The target was the lipoarabinomannan carrier protein LprG from Mycobacteroides abscessus.

Target sequence: CSKTDKADPNLPEAATLLSESAATTKTQTSTHIVLKVTGDKPTLKLSDLTGDLTTKPAVAAKGTAKTGGLELPFVVVDGELFAQLGSAYSSMGPVKDVYDVGLILDPNKGLANLLANITGAKSEKTETIDGVDSVLVTGTMSKDALNTFTGGTTLTADIPAKAWIQKDGNHALTKISVDTSPGNTIEMSLSDWGKPVTVDKPAQ

Starting minibinder sequence: GEFERKLKKLLKFFEKDPLAKKNFLKFLENIERNFARRLKENEERKKRGESEEENRRDLFFIISQFIEDMRDMFQLFFSLADSQ

This is the structural model for those sequences.
């Protein structure tokens, strides 16, 4: 009975998983992202996002974001954010005024940088994430790395983090979760790494 | 003033885009519902003996967040109306 409740001694070493996952992530130009934000949030703050991101041939994204209790389709193309608040897409201006989505896969500031800056790491168990057998790695996320990723300076201390890394193969990141404060969690699931993404500019 | 001018433009835009009007009203409904919920939770904490000072700070925060949500919603939809 204790076998399933304890660390598997055959689990890959956590530092190796993080390093290899960071290296793999640096090579990727597309992914499917599910973002979930938990905790006390004002009604109009982003609570959920589902979408596809590509960096080739240029940064582009498409998906839906949940805000104000509504799922709003969005497109990012040519540095511009479009959202569908009514019957048609409308430009919301430069995407960098909201968030530079190109940071997510940036080899120096994005997910690869986050993985490289989890310290005190331990492999805990195997867990299936979106049909992918993954190793749960726990550790401490650098506040500087996370602040760089978010484009902010809100965190003043390192925080607990969890990363789920594909057990076999190229060790792709399948999920990352950070506790920004008690009861407040930011969680990102990643899938379809490298699958081609096509984003068309909305009709104007 | 400036707010009334923008509101008038938004109302005219809603005649052309009924889905935008529906989404605006849904945002407003969600803001009101969340505000009412937080007020009820604040009153329940007061009944359970939370300090009067903590209740006042919480109430101020709840009201401030409601005002901010309303402002943000109007700014979003004013920008939509201006994009046409």
């Amino acid at each position: 009975c204790s076998k399933t409740d304890k660390a598997d001694p055959n689990l890959p070493e956590a530092a190796t998983l993080l390093s290899e996952s960071a290296a793999t992530t640096k090579t990727q130009t597309s992914t499917h992202i599910v973002l979930k934000v938990t905790g006390d949030k004002p009604t109009l703050k982003l609570s959920d996002l589902t979408g596809d991101l590509t960096t080739k041939p240029a940064v582009a994204a498409k998906g839906t974001a949940k805000t104000g209790g509504l799922e709003l389709p969005f497109v990012v193309v040519d540095g511009e954010l479009f959202a569908q608040l009514g019957s048609a897409y409308s430009s919301m201006g430069p995407v960098k005024d909201v968030y530079d989505v190109g940071l997510i896969l940036d080899p120096n500031k994005g997910l690869a940088n986050l993985l490289a800056n989890i310290t005190g790491a331990k492999s805990e168990k195997t867990e299936t994430i979106d049909g992918v057998d993954s190793v749960l790695v726990t550790g401490t996320m650098s506040k500087d790395a996370l602040n760089t990723f978010t484009g902010g300076t809100t965190l003043t201390a390192d925080i607990p983090a969890k990363a789920w890394i594909q057990k076999d193969g190229n060790h792709a990141l399948t999920k990352i979760s950070v506790d920004t404060s008690p009861g407040n969690t930011i969680e990102m699931s990643l899938s379809d790494w490298g699958k081609p993404v096509t984003v068309d500019k909305p009709a104007q | 003033g400036e707010f009334e001018r923008k509101l008038k433009k938004l109302l005219k835009f809603f005649e052309k885009d009924p889905l935008a009007k529906k989404n605006f009203l849904k945002f407003l409904e969600n803001i009101e519902r969340n505000f009412a919920r937080r007020l009820k939770e604040n009153e329940e904490r007061k009944k359970r003996g939370e300090s009067e000072e903590e209740n006042r700070r919480d109430l101020f925060f709840i009201i401030s967040q409601f005002i901010e949500d309303m402002r943000d919603m109007f700014q979003l939809f004013f920008s939509l109306a201006d994009s046409q």

All structures and binding outcomes described here were computed rather than measured.

## Candidate 1

With D17S/F27Y/E68D, predicted binding was greatly reduced, and the starting design remained the parent sequence. Binder Asp17 had hydrogen-bonded to target Ser87, and binder Phe27 had rested against target Leu44, Thr67, Gly68 and Leu70, whereas binder Glu68 had only grazed target Lys45. The candidate could not be placed reliably on the target, and no single replacement could be blamed.

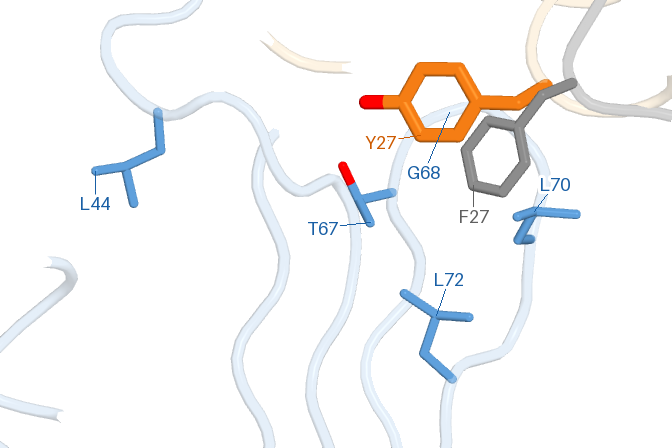
F27Y beside target Leu44, Thr67, Gly68 and Leu70, with the old side chain in gray, the new one in orange and target residues in blue. Dashes in these pictures mark polar contacts in a single prediction; the discussion ignores those that don't recur across predictions.

## Candidate 2

Predicted affinity fell with A20N/N30T/N34S/R38K. Binder Asn20 and Ser34 added hydrogen bonds to target Gly86 and Thr43, respectively, binder Thr30 kept the bond to target Gly68, and binder Lys38 stayed peripheral. However, packing was lost between binder Asp17 and target Gly86 and Ser87, and between binder Leu76 and target Leu85. Exposed hydrogen bonds compete with water and may not have repaid these losses.

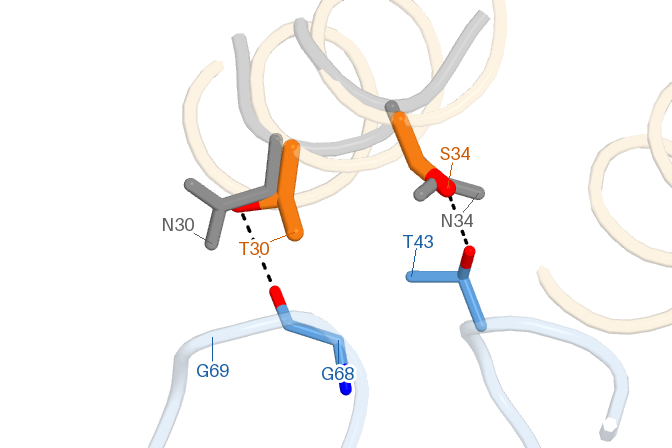
N30T/N34S with target Thr43, Gly68 and Gly69.

## Candidate 3

D17S/A20L/M73Y was strongly disfavored by the calculation. It removed the binder aspartate that bonded to target Ser87 and enlarged two side chains that had lightly contacted the target, Ala20 near target Leu85 and Met73 near target Leu44. No dependable binding geometry emerged, so lost hydrogen bonding and crowding both remained possible causes.

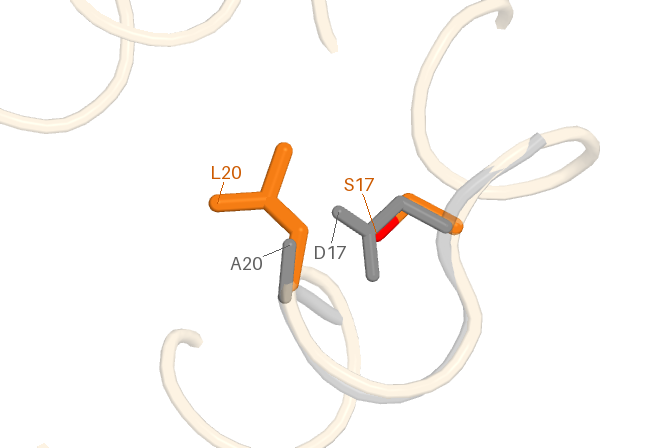
D17S/A20L, with the old binder superimposed on the new pose and no target residue near enough to be drawn.

## Candidate 4

A20V/N23H/F27S left predicted binding essentially unchanged and was not retained. Binder Val20 remained marginal, and binder His23 reproduced the asparagine's contacts with target Leu70 and the Leu85 backbone. Binder Ser27 gave up much of the phenyl ring's packing but hydrogen-bonded to the target Gly68 backbone in place of binder Asn30. A new salt bridge from binder Arg37 to target Asp40 may have helped compensate.

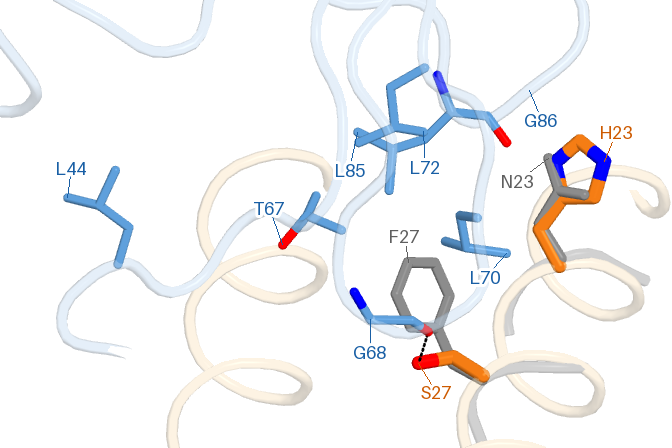
N23H/F27S with target Leu44, Gly68, Leu70 and Leu85.

## Candidate 5

Computed binding went down with N23I/N30Q/L76K. The binder adopted a different pose, with its Ile23 against target Leu44 and Met92, and its Gln30 against target Ser90. The asparagines' hydrogen bonds to the target backbone at Leu85 and Gly68 were gone. Binder Lys76 also brought a charge beside target Leu70 and Leu85, probably a poorer match for these nonpolar residues than leucine.

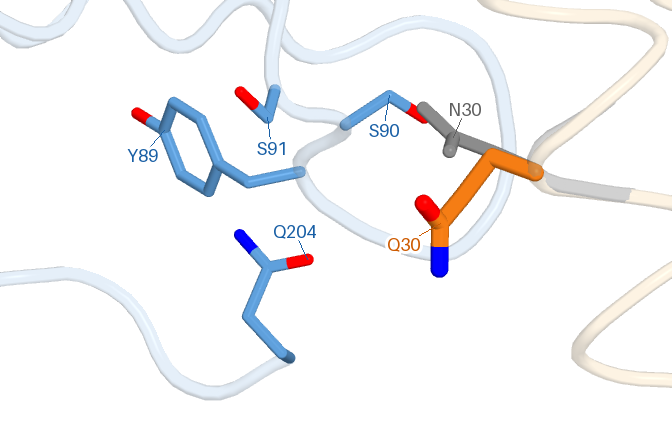
N30Q with target Tyr89, Ser90 and Ser91, the old binder superimposed on the new pose.

## Candidate 6

The single replacement A20H reduced predicted binding. Binder His20 packed against target Leu85 and Gly86, which alanine had scarcely reached, but binder Asp17 and Leu76 lost their packing on that same loop. The larger ring may have displaced its neighbors, at a cost that new contacts around target Asp40 to Pro42 did not cover.

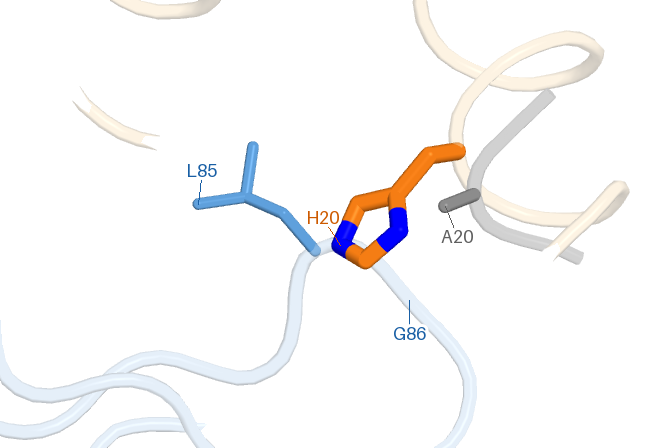
A20H with target Leu85 and Gly86.

## Candidate 7

Predicted affinity rose with F27Y alone, and this candidate became the parent sequence. Binder Tyr27 kept the ring's contacts with target Thr67, Gly68 and Leu70 but not Leu44, and binder Asn30 lost its hydrogen bond to target Gly68. These contacts did not explain the gain. The result did suggest that candidate 1 had suffered from D17S, E68D or the combination of replacements.

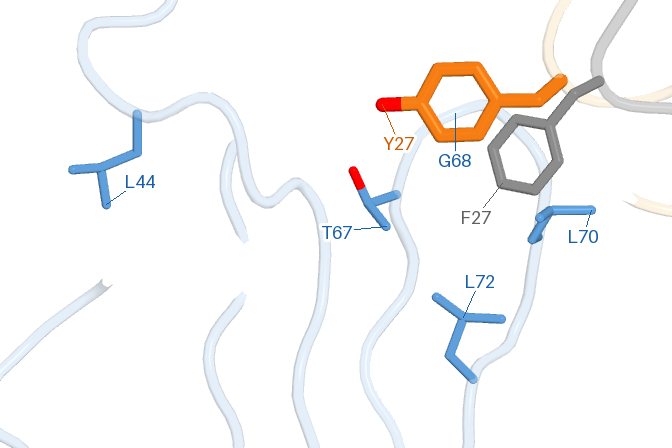
F27Y with target Leu44, Thr67, Gly68 and Leu70.

## Candidate 8

For N23F/K26M/S79L/L80I, computed binding dropped sharply. In the parent sequence, Asn23 and Lys26 had lain against target Leu70, and Asn23 and Leu80 had engaged target Leu85, while Ser79 had hardly participated. Phenylalanine could not supply the asparagine's side-chain hydrogen bond, but without a trustworthy model of the complex the cause stayed uncertain.

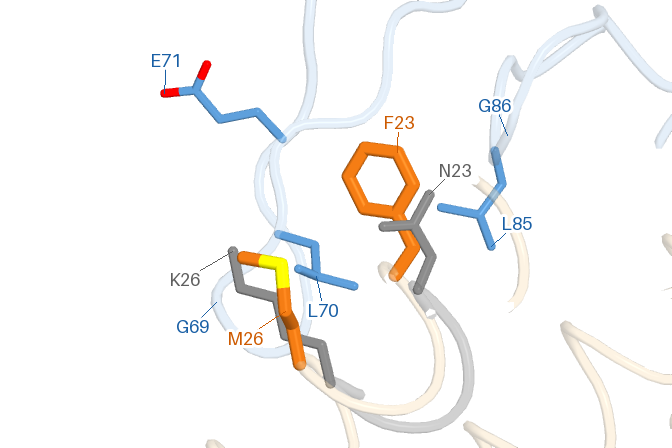
N23F/K26M with target Gly69, Leu70, Leu85 and Gly86.

## Candidate 9

F61Y/S79K/S83D improved predicted binding and was carried forward. Binder Tyr61 contacted target Lys41 as phenylalanine had, while binder Asp83 lost the serine's hydrogen bond to target Ser90 and found no stable partner. Binder Lys79 lay against target Met92, which the short serine had only brushed. Contact between the lysine's aliphatic stem and methionine was a plausible source of the gain, although it was not tested separately.

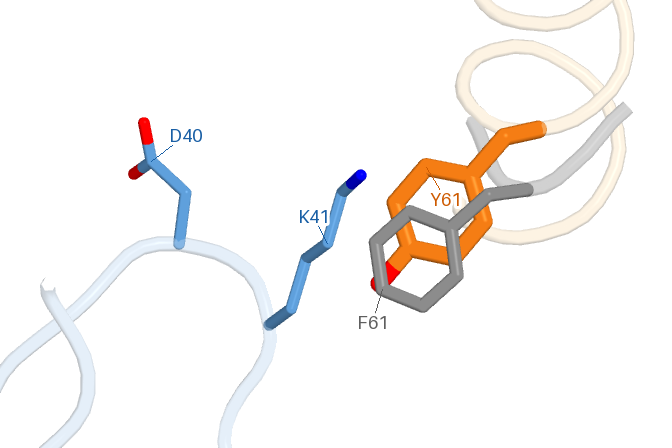
F61Y with target Asp40 and Lys41.

## Candidate 10

The calculation slightly favored Y27M/N30Y/Q65D/L80A, which gave the next parent sequence. Flexible binder Met27 reached target Leu44 as well as Gly68 and Leu70, and binder Tyr30 extended the asparagine's contact with target Gly68 and Gly69 to Thr43. Glycines leave the backbone accessible, which may suit a flat ring. Binder Asp65 gained contact with target Pro42, whereas binder Ala80 largely withdrew from target Leu85. Elsewhere, binder Ile31 met target Leu44, and binder Asn34 hydrogen-bonded to target Thr43.

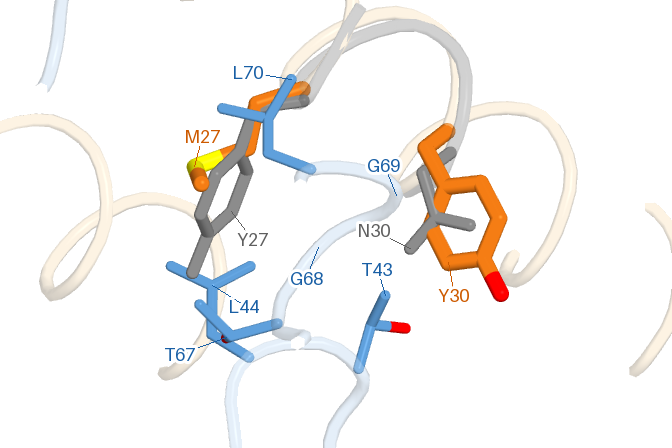
Y27M/N30Y with target Thr43, Leu44, Gly68, Gly69 and Leu70.

## Candidate 11

Predicted affinity fell slightly with L19S/A80I/D83Y. Binder Ser19 still contacted target Gly86, and binder Ile80 filled space beside target Leu85 and Ser90. In the parent sequence, Asp83 had by now formed a hydrogen bond to the target Ser91 backbone, which tyrosine exchanged for one to target Gln204. That exchange, or the lost bond between binder Asn34 and target Thr43, may have outweighed the added packing.

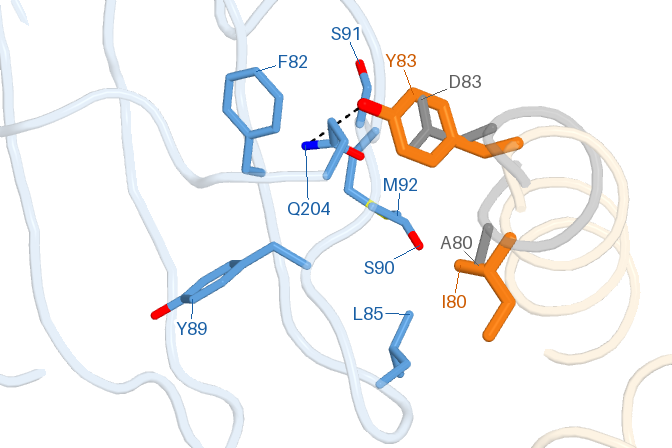
A80I/D83Y with target Leu85, Ser90, Ser91 and Gln204.

## Candidate 12

Computed binding stayed about level with Y30S/F77W/D83Q, and the parent sequence was kept. Binder Trp77 preserved the contact with target Leu85, and binder Gln83 preserved those with target Ser90 and Ser91. Binder Ser30 surrendered most of the tyrosine's packing on target Thr43, Gly68 and Gly69. New polar interactions of binder Arg37 and Arg38 with target Asp40 and Lys41 possibly offset this loss.

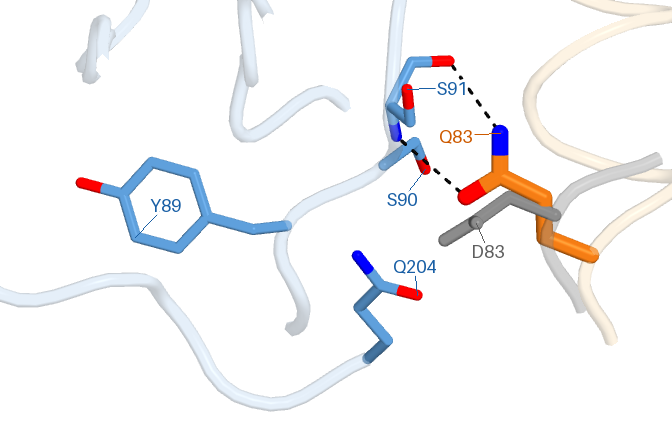
D83Q with target Tyr89, Ser90, Ser91 and Gln204.

## Candidate 13

K26R/Y30N/D65Q/D83S made no appreciable difference to predicted binding and was not adopted. Binder Arg26 covered target Leu70 as lysine had. Binder Asn30 and Gln65 traded some packing for hydrogen bonds to the target Gly68 backbone and Lys45, respectively, while binder Ser83 lacked the aspartate's bond to target Ser91. Binder Met27 and Ile31 also lost their packing on target Leu44. The gains and losses apparently balanced.

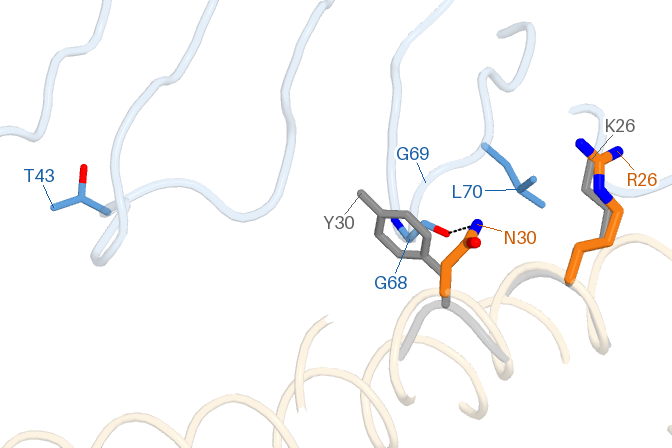
K26R/Y30N with target Thr43, Gly68, Gly69 and Leu70.

## Candidate 14

M27Q/Y30Q/N34Y/D72A was disfavored by the calculation. Binder Gln27 hydrogen-bonded to target Thr67, and binder Tyr34 bonded to target Asp40 and Lys41 instead of Thr43. However, binder positions 27 and 72 no longer packed against target Leu44, binder Gln30 covered less than the tyrosine had, and binder Glu68 lost its salt bridge to target Lys45. Together, these losses probably exceeded the value of the new polar contacts.

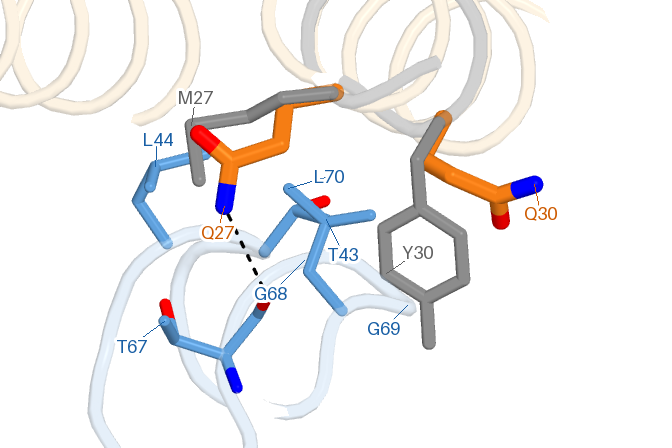
M27Q/Y30Q with target Thr43, Leu44, Thr67, Gly68 and Leu70.

## Candidate 15

With N23S/D65F/F77M, computed binding went up slightly, and the replacements were retained. Binder Ser23 kept the hydrogen bond to the target Leu85 backbone while giving up packing on target Leu70, and binder Met77 maintained contact with target Leu85. Binder Phe65 spread across target Asp40, Lys41 and Pro42, where aspartate had met only the proline, and binder Arg38 formed a salt bridge with target Asp40. Placing a ring against proline and removing a negative charge near that acidic residue may both have contributed.

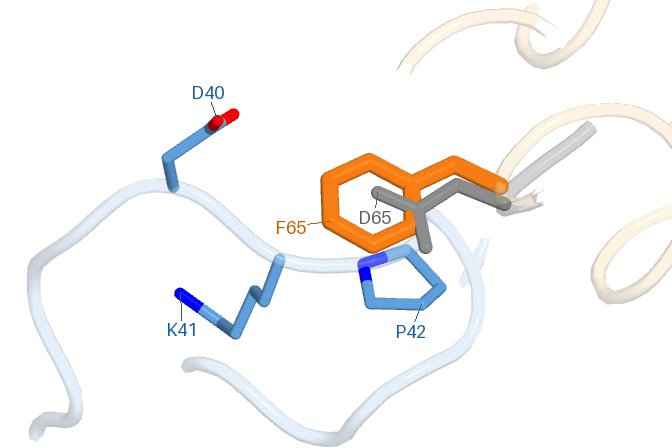
D65F with target Asp40, Lys41 and Pro42.

## Final design and target preferences

Candidate 15 was the best design overall, with a confidently modelled interface and predicted binding far above that of the start. It carried N23S/F27M/N30Y/F61Y/Q65F/F77M/S79K/L80A/S83D.

Final sequence: GEFERKLKKLLKFFEKDPLAKKSFLKMLEYIERNFARRLKENEERKKRGESEEENRRDLFYIISFFIEDMRDMFQLMFKAADDQ

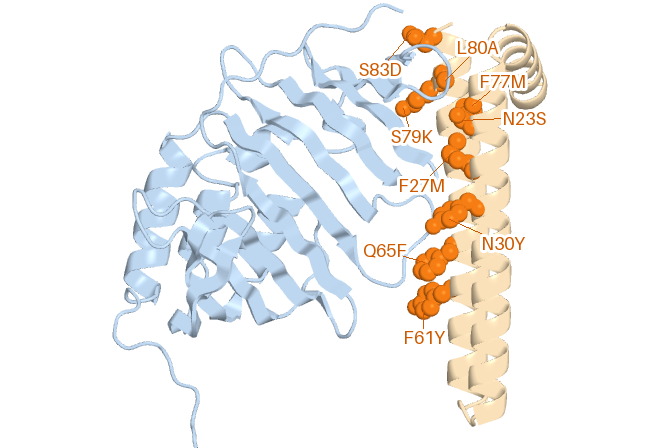
The final complex, with the target in pale blue, the binder in pale orange and side chains differing from the start as orange spheres.

The predictions favored a binder that covered the target's nonpolar side chains while hydrogen-bonding to the nearby backbone. Hydrophobic binder residues Ile31 and Met73 met target Leu44, binder Leu76 and Met77 met target Leu85, and binder Lys26 and Met27 met target Leu70. Tyrosine was preferred to phenylalanine at binder position 27, the only gain traced to a single replacement. Favored combinations placed aromatic rings at binder positions 30 and 65, against the target's Gly68 and Pro42 loops, and lysine at 79 against target Met92, although smaller residues at 30 and 65 were tolerated in other combinations.

Polar binder residues supplied the anchors: Asp17 to target Ser87, a hydrogen-bonding side chain at 23 to target Leu85, Asn34 and Asp69 to target Thr43, Arg38 to target Asp40, and Asp83 to target Ser91. The calculation disfavored histidine at binder position 20. It also disfavored combinations that removed Asp17, made position 23 hydrophobic or put lysine at 76, though those effects were not isolated. Additional hydrogen bonds did not reliably raise predicted affinity when existing packing was lost.